Scientist: A tryptophan sits on a loop of our target, an alpha/beta hydrolase from Haematobacter, beside a helix with a largely nonpolar face.

The target sequence is MVKMLIVPGLGGAPAPHWQHWLASTVPGALLVEQMDWHRPCPRQWEVELAGILLQHPGAVLVGHGLGASLIARVVASWPQIRVGGALLVAPRGLESFAPPKLPLNVPAVLVASRNDSSLPWLNARRLAEIWQADMLDLGHAGGIDSDSGYGPWPLARHLAQQLVMDGGGRRTLP

The starting minibinder is MSSAAASLASLDAIVRFLLKALKRQRRLRRRSGGRIDDSDVEDILEAVLEEVREEGPRPVTDEELREFDEEMEFVRRGE

Folding the sequences together gives this model.
Amino acid sequence: MVKMLIVPGLGGAPAPHWQHWLASTVPGALLVEQMDWHRPCPRQWEVELAGILLQHPGAVLVGHGLGASLIARVVASWPQIRVGGALLVAPRGLESFAPPKLPLNVPAVLVASRNDSSLPWLNARRLAEIWQADMLDLGHAGGIDSDSGYGPWPLARHLAQQLVMDGGGRRTLP
Amino acid sequence: MSSAAASLASLDAIVRFLLKALKRQRRLRRRSGGRIDDSDVEDILEAVLEEVREEGPRPVTDEELREFDEEMEFVRRGE
């Protein structure tokens, strides 16, 4: 049973990216590779991700960059699709594809870096407030990607597995 | 685009909506040499939502579920 869906950003999550490592070390994790980068059309990706969620009800979603924003948009747009929780790392936007300005209504953790040039810290705090997500301050972690040294990343695995365990026992929607 | 969530009250309706949207996206991609843009998808989503609403409430059929599974295979292959 798939319990974790891993959604990369632009360029995908090739080794040694932490999402690649996460997919290889967590039983029941699926890396969503067909959403990477070759033909950037975020609206198409939203439709495709929604379909994937229907095939894996209650899964915890783990996104990086544009993949994190994609998760947020899909979760906000289809609240009837059951999602266990979301770990949203360094969410990004494109000019025509912004993170949603709505509560997500699922357990969510936004992970952000103080020196991410693509997500200023104050913007990250604002997103966490709007999404009603817990925020994790990673300090100076760049873009939280391969280039900033994020390969094997036990903290991310721990947080994602906490969401999986909590999703099994505490998912009450209003 | 307004809220698709507000207009789709059941999972059966969501499956019907996504099936129609996925099929039209793929068909358009093939006509366009593998490229579509966000406005193309917005147009598809608006048309599909109206179609699902005009049909009214009903269960997804076995054929639609088979078609949904087939479309998701195309998604997995990047097609």

How do they meet?

Colleague: All structures and binding changes here are predictions, not measurements. Binder I14 and L18 rest against that tryptophan, W78. The binder's first and third helices cover the target helix from Q44 to Q55, while its second meets target R43.

Scientist: What happens with Q25→L and M72→E in the binder?

Colleague: Predicted affinity falls sharply. L25 keeps target V47 but loses Q44, and binder R29 and D38 lose hydrogen bonds. E72 still lies against target G51, I52 and Q55, where a charge may be costly, though either mutation could be responsible.

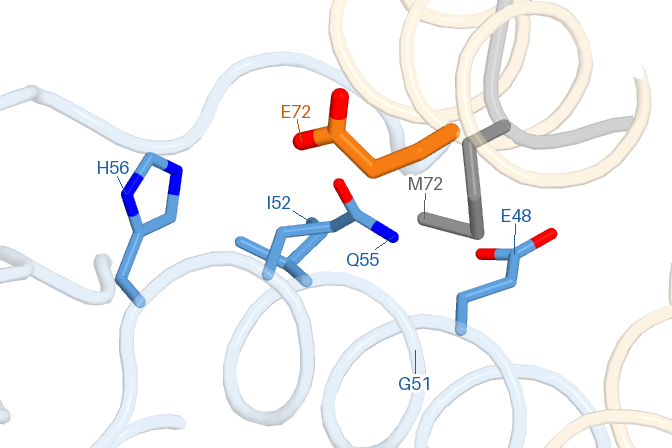
M72→E near target G51, I52 and Q55, with old side chains gray, new ones orange and target residues blue. These views use one predicted model apiece and draw its polar contacts as dashes; some don't hold up in repeat predictions, and the text doesn't count them.

Scientist: And M1→Y, A4→I and V41→E?

Colleague: That mutant comes out behind in the prediction. Y1 finds no lasting contact, while I4 reaches target W78. E41 touches target R43 and Q44 as valine did, but nearby binder D38 lets go of R43, which may outweigh the gain.

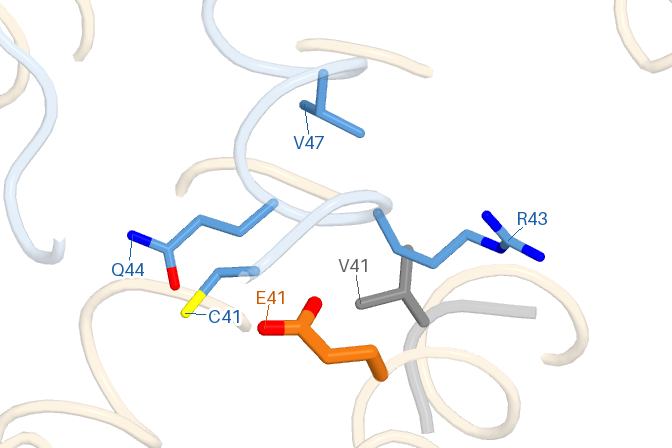
V41→E beside target R43 and Q44.

Scientist: What about L22→E, M72→R and R76→N?

Colleague: They are predicted to destabilize the complex severely, and no reliable pose emerges. L22 covered target V47 and E48, M72 covered G51 and I52, and R76 hydrogen-bonded to Q55. Glutamate beside target E48 could be repelled, but the causes can't be separated.

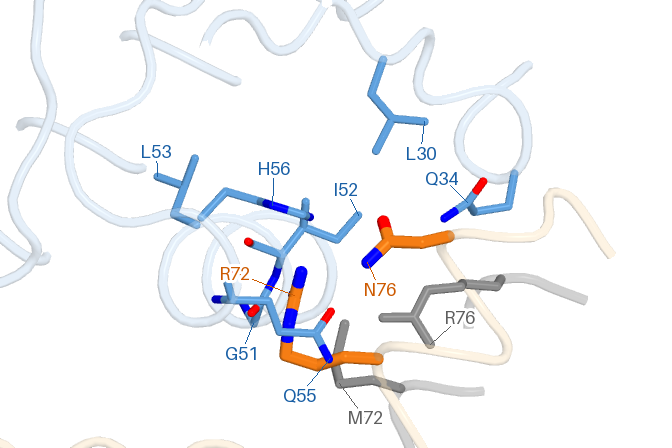
M72→R and R76→N near target I52 and Q55, with the mutant laid onto the earlier pose.

Scientist: How does D38→R fare alone?

Colleague: Predicted affinity falls. The aspartate lay against target R43 and hydrogen-bonded to its backbone. Arginine bonds to target S96 instead, and binder R29 loses its links to Q44 and E48. A positive charge probably sits poorly beside R43.

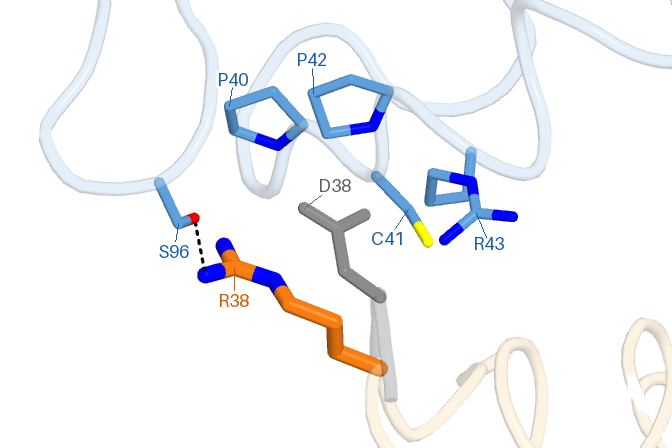
D38→R near target R43 and S96.

Scientist: And D38→Q?

Colleague: It is predicted to stabilize the complex, so this mutant becomes the parent sequence. Glutamine keeps the hydrogen bond to the target's R43 backbone, adds one to S96 and rests against P42. A neutral amide with more reach than aspartate seems to suit this spot.

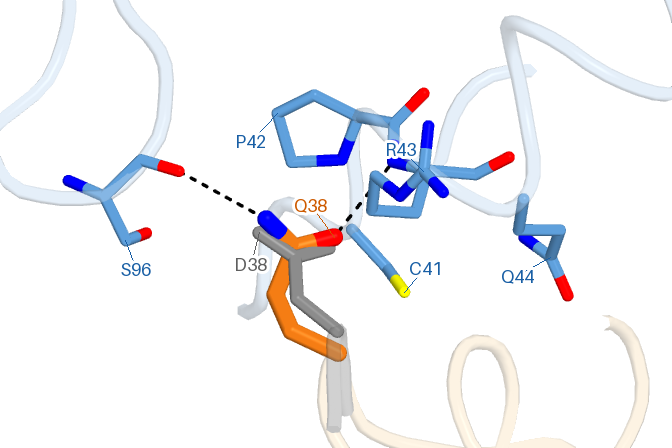
D38→Q among target P42, R43 and S96.

Scientist: What do A6→N, R29→K, E42→D and R77→L do?

Colleague: Predicted affinity is essentially unchanged, and the parent sequence stays. N6 loses a backbone hydrogen bond to target S77, and K29 gives up arginine's bonds to Q44 and E48. D42 gains a salt bridge with target R43, perhaps compensating. Binder position 77 hardly engages either way.

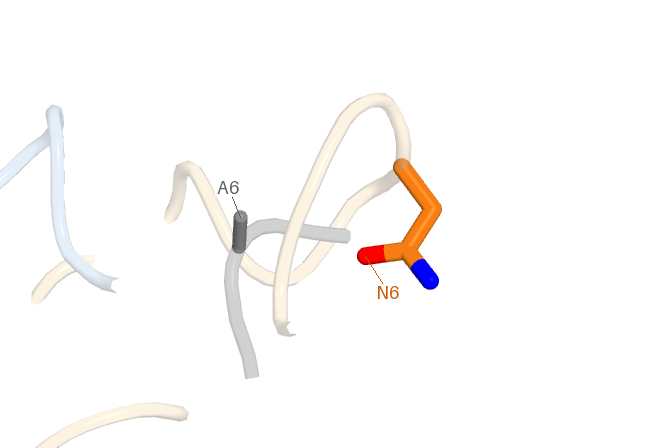
A6→N, with the old binder laid onto the new pose and no target residue close enough to draw.

Scientist: How about L11→K and I14→M?

Colleague: The mutant comes out level in the prediction and isn't kept. K11 loses leucine's contact with target Q80 and only brushes L54. M14 holds target W78 and Q80 and adds I81, so another nonpolar side chain appears to fit there.

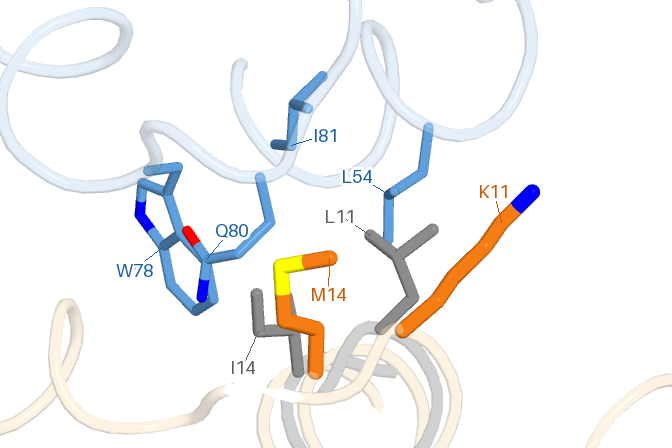
I14→M and L11→K near target L54, W78, Q80 and I81.

Scientist: Suppose we take L18→W with I36→L.

Colleague: The pair comes out far behind in the prediction. W18 keeps leucine's contacts with target A50, L54 and W78 and adds V47, but binder L22 loses E48 and R29 loses its hydrogen bond to Q44. Position 36 stays marginal, so I suspect the large ring wedges the helices apart.

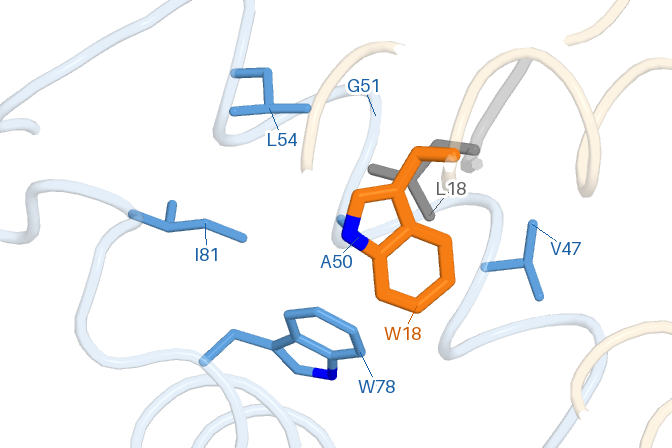
L18→W among target V47, A50, L54 and W78.

Scientist: What comes of I14→E and V75→S?

Colleague: Predicted affinity drops steeply. E14 still touches target W78 and gains a hydrogen bond to the Q80 backbone, but binder L8 loses its own bond to Q80. S75 only grazes target E48, which valine covered. Both mutations remove nonpolar surface, a plausible shared cost.

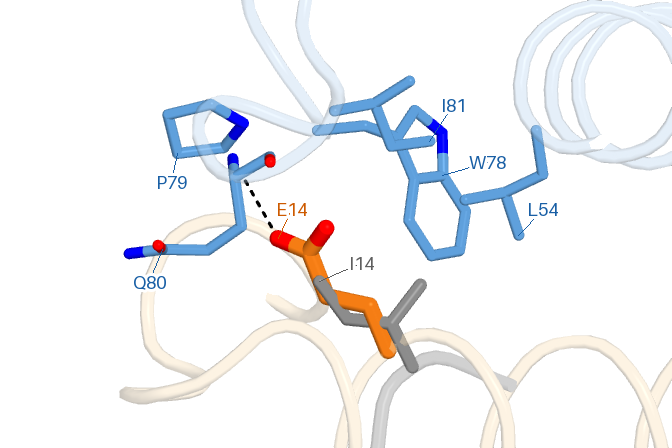
I14→E beside target W78 and Q80.

Scientist: And Q25→M with V41→A?

Colleague: Predicted affinity rises, and both enter the parent sequence. The contacts don't readily explain it. M25 stays against target Q44 but gives up glutamine's hydrogen bonds to Q44 and E48, and A41 only skims R43 and Q44, where valine sat firmly. Binder L45 does gain R43, so the smaller neighbor may let that helix settle.

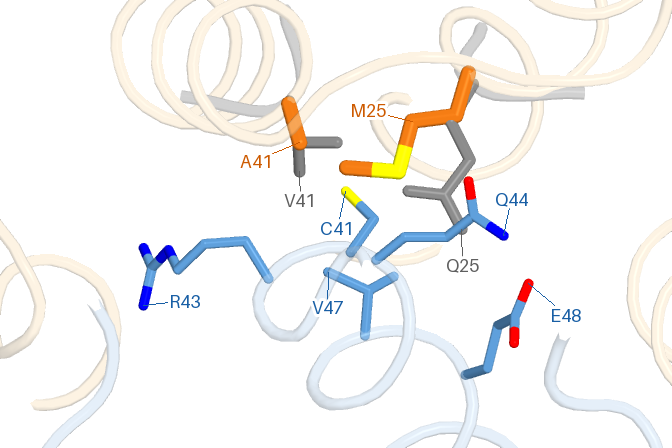
Q25→M and V41→A near target R43, Q44, V47 and E48.

Scientist: What about V15→H, L45→A and A47→E?

Colleague: Together they are predicted to stabilize the complex, and all carry forward. H15 rests on target L54, which valine scarcely reached. A45 keeps target R43 but loses V47, and binder E47 makes no steady contact. Binder L11 also gains target I81, A41 settles against R43, and R35 pairs with target D36. No single mutation can take the credit.

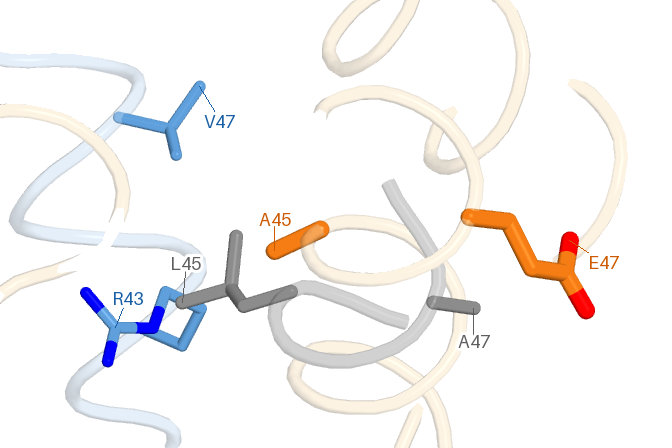
L45→A and A47→E, shown with target R43 and V47.

Scientist: Does A9→R change anything?

Colleague: Predicted affinity holds about steady, so the parent sequence stands. Arginine, like alanine, only grazes target Q80. The salt bridge between binder R35 and target D36 disappears, which suggests it matters little.

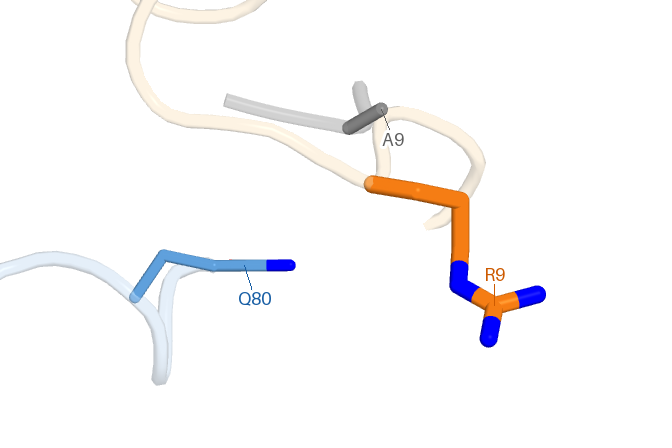
A9→R near target Q80.

Scientist: And M1→I, S10→T, L11→M and A41→L?

Colleague: These are predicted to destabilize the complex greatly. Binder residue 1 moves from target L102 to R43 and V47, T10 has no steady contact, and M11 keeps Q80 and I81. L41 adds target Q44 to R43, while binder R29 and R35 lose contacts. Crowding at 41 is one possible cause.

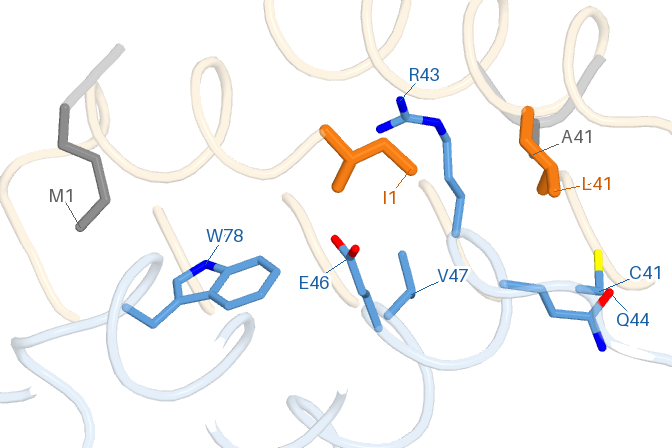
M1→I and A41→L near target R43, Q44 and V47, with the old binder laid onto the new pose.

Scientist: How do L8→A, L11→S and M25→R fare?

Colleague: They come out far behind in the prediction, without a trustworthy pose. In the parent sequence, L8's backbone bonds to target Q80, L11 covers Q80 and I81, and M25 lies on Q44. Trimming the leucines may weaken one end of the interface while arginine disturbs the other, but that is conjecture.

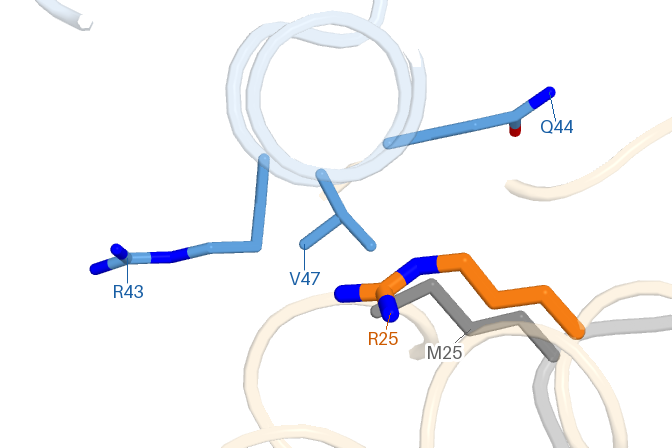
M25→R near target R43, Q44 and V47.

Scientist: What about A4→I, A5→G, D12→S and M72→V?

Colleague: This mutant comes out ahead in the prediction and becomes the parent sequence. I4 reaches target R43, which alanine didn't. G5 trades contact with target W78 for a backbone hydrogen bond to S77, and S12 stays clear of the target. V72 keeps methionine's contacts with G51, I52 and Q55, while binder R76 gains L30 and I52, perhaps because valine leaves room. A4→I also appeared in a losing mutant, so its own worth is uncertain.

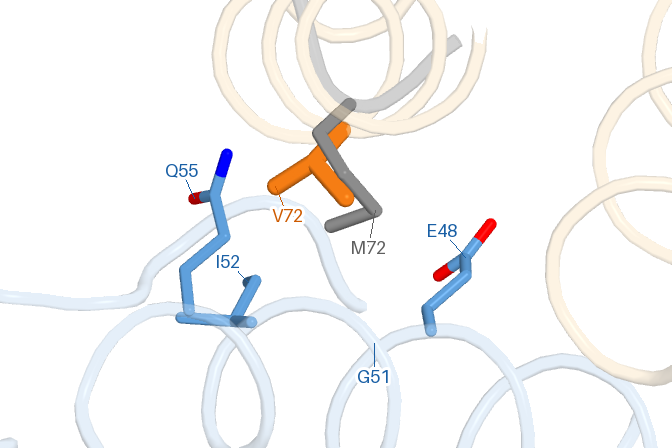
M72→V against target G51, I52 and Q55.

Scientist: And I4→Q with A41→L?

Colleague: Predicted affinity falls a long way. Q4 loses target R43, and binder G5 loses its bond to S77. L41 spreads from target R43 onto C41 and Q44, but binder Q38 loses P42 and its hydrogen bond to R43. Leucine may be displacing that glutamine.

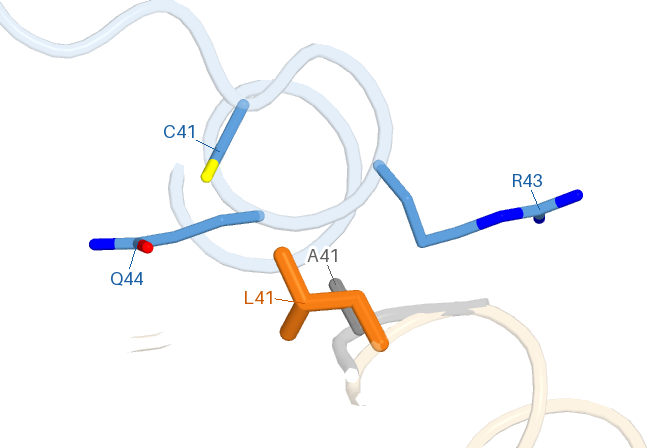
A41→L beside target C41, R43 and Q44.

Scientist: What happens with Q38→D and A41→L?

Colleague: The pair is predicted to destabilize the complex strongly. D38 merely brushes target C41, giving up glutamine's hold on P42 and R43. L41 again adds Q44, while binder I4 and E42 lose R43. Every mutant with L41 falls far behind in the prediction, although that mutation never appears alone.

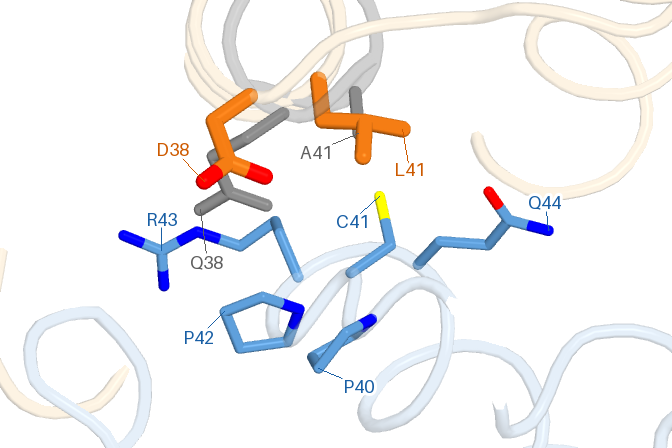
Q38→D and A41→L near target C41, P42, R43 and Q44.

Scientist: Which design comes out best overall?

Colleague: The one carrying A4→I, A5→G, D12→S, V15→H, Q25→M, D38→Q, V41→A, L45→A, A47→E and M72→V. It is far ahead of the start in predicted affinity, with a confidently modelled interface.

Its sequence is MSSIGASLASLSAIHRFLLKALKRMRRLRRRSGGRIDQSDAEDIAEEVLEEVREEGPRPVTDEELREFDEEVEFVRRGE

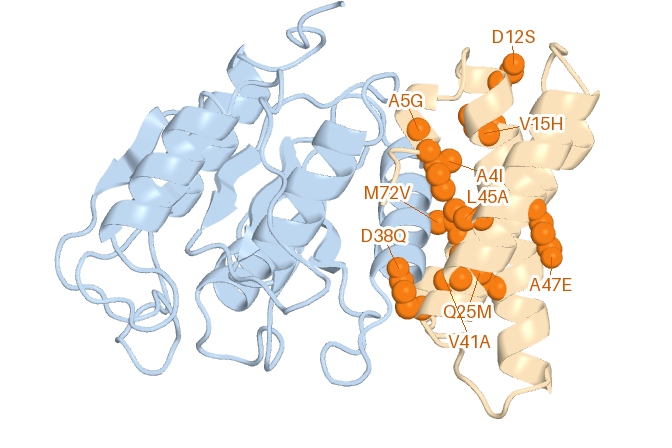
The final complex, with the target pale blue, the binder pale orange and side chains that differ from the start as orange spheres.

Scientist: So what does this target want from a binder?

Colleague: The predictions favor nonpolar side chains at binder 11, 14, 18 and 22, covering target V47, A50, L54, W78 and the Q80 loop. Histidine at 15 and methionine at 25 flank that patch, and the binder's opening loop supplies backbone hydrogen bonds to target S77 and Q80. Across target G51, I52 and Q55, they favor phenylalanine at 68 and a nonpolar residue such as valine at 72, with valine at 75 against E48.

Around target R43, the best-supported choice is glutamine at binder 38, which bonds to the backbone. Alanines at 41 and 45, isoleucine at 4 and an acidic residue at 42 complete that contact.

The predictions disfavor arginine at 38. Less certainly, since these came with other mutations, they argue against charges at 14, 22, 25 and 72, tryptophan at 18, and leucine or glutamate at 41.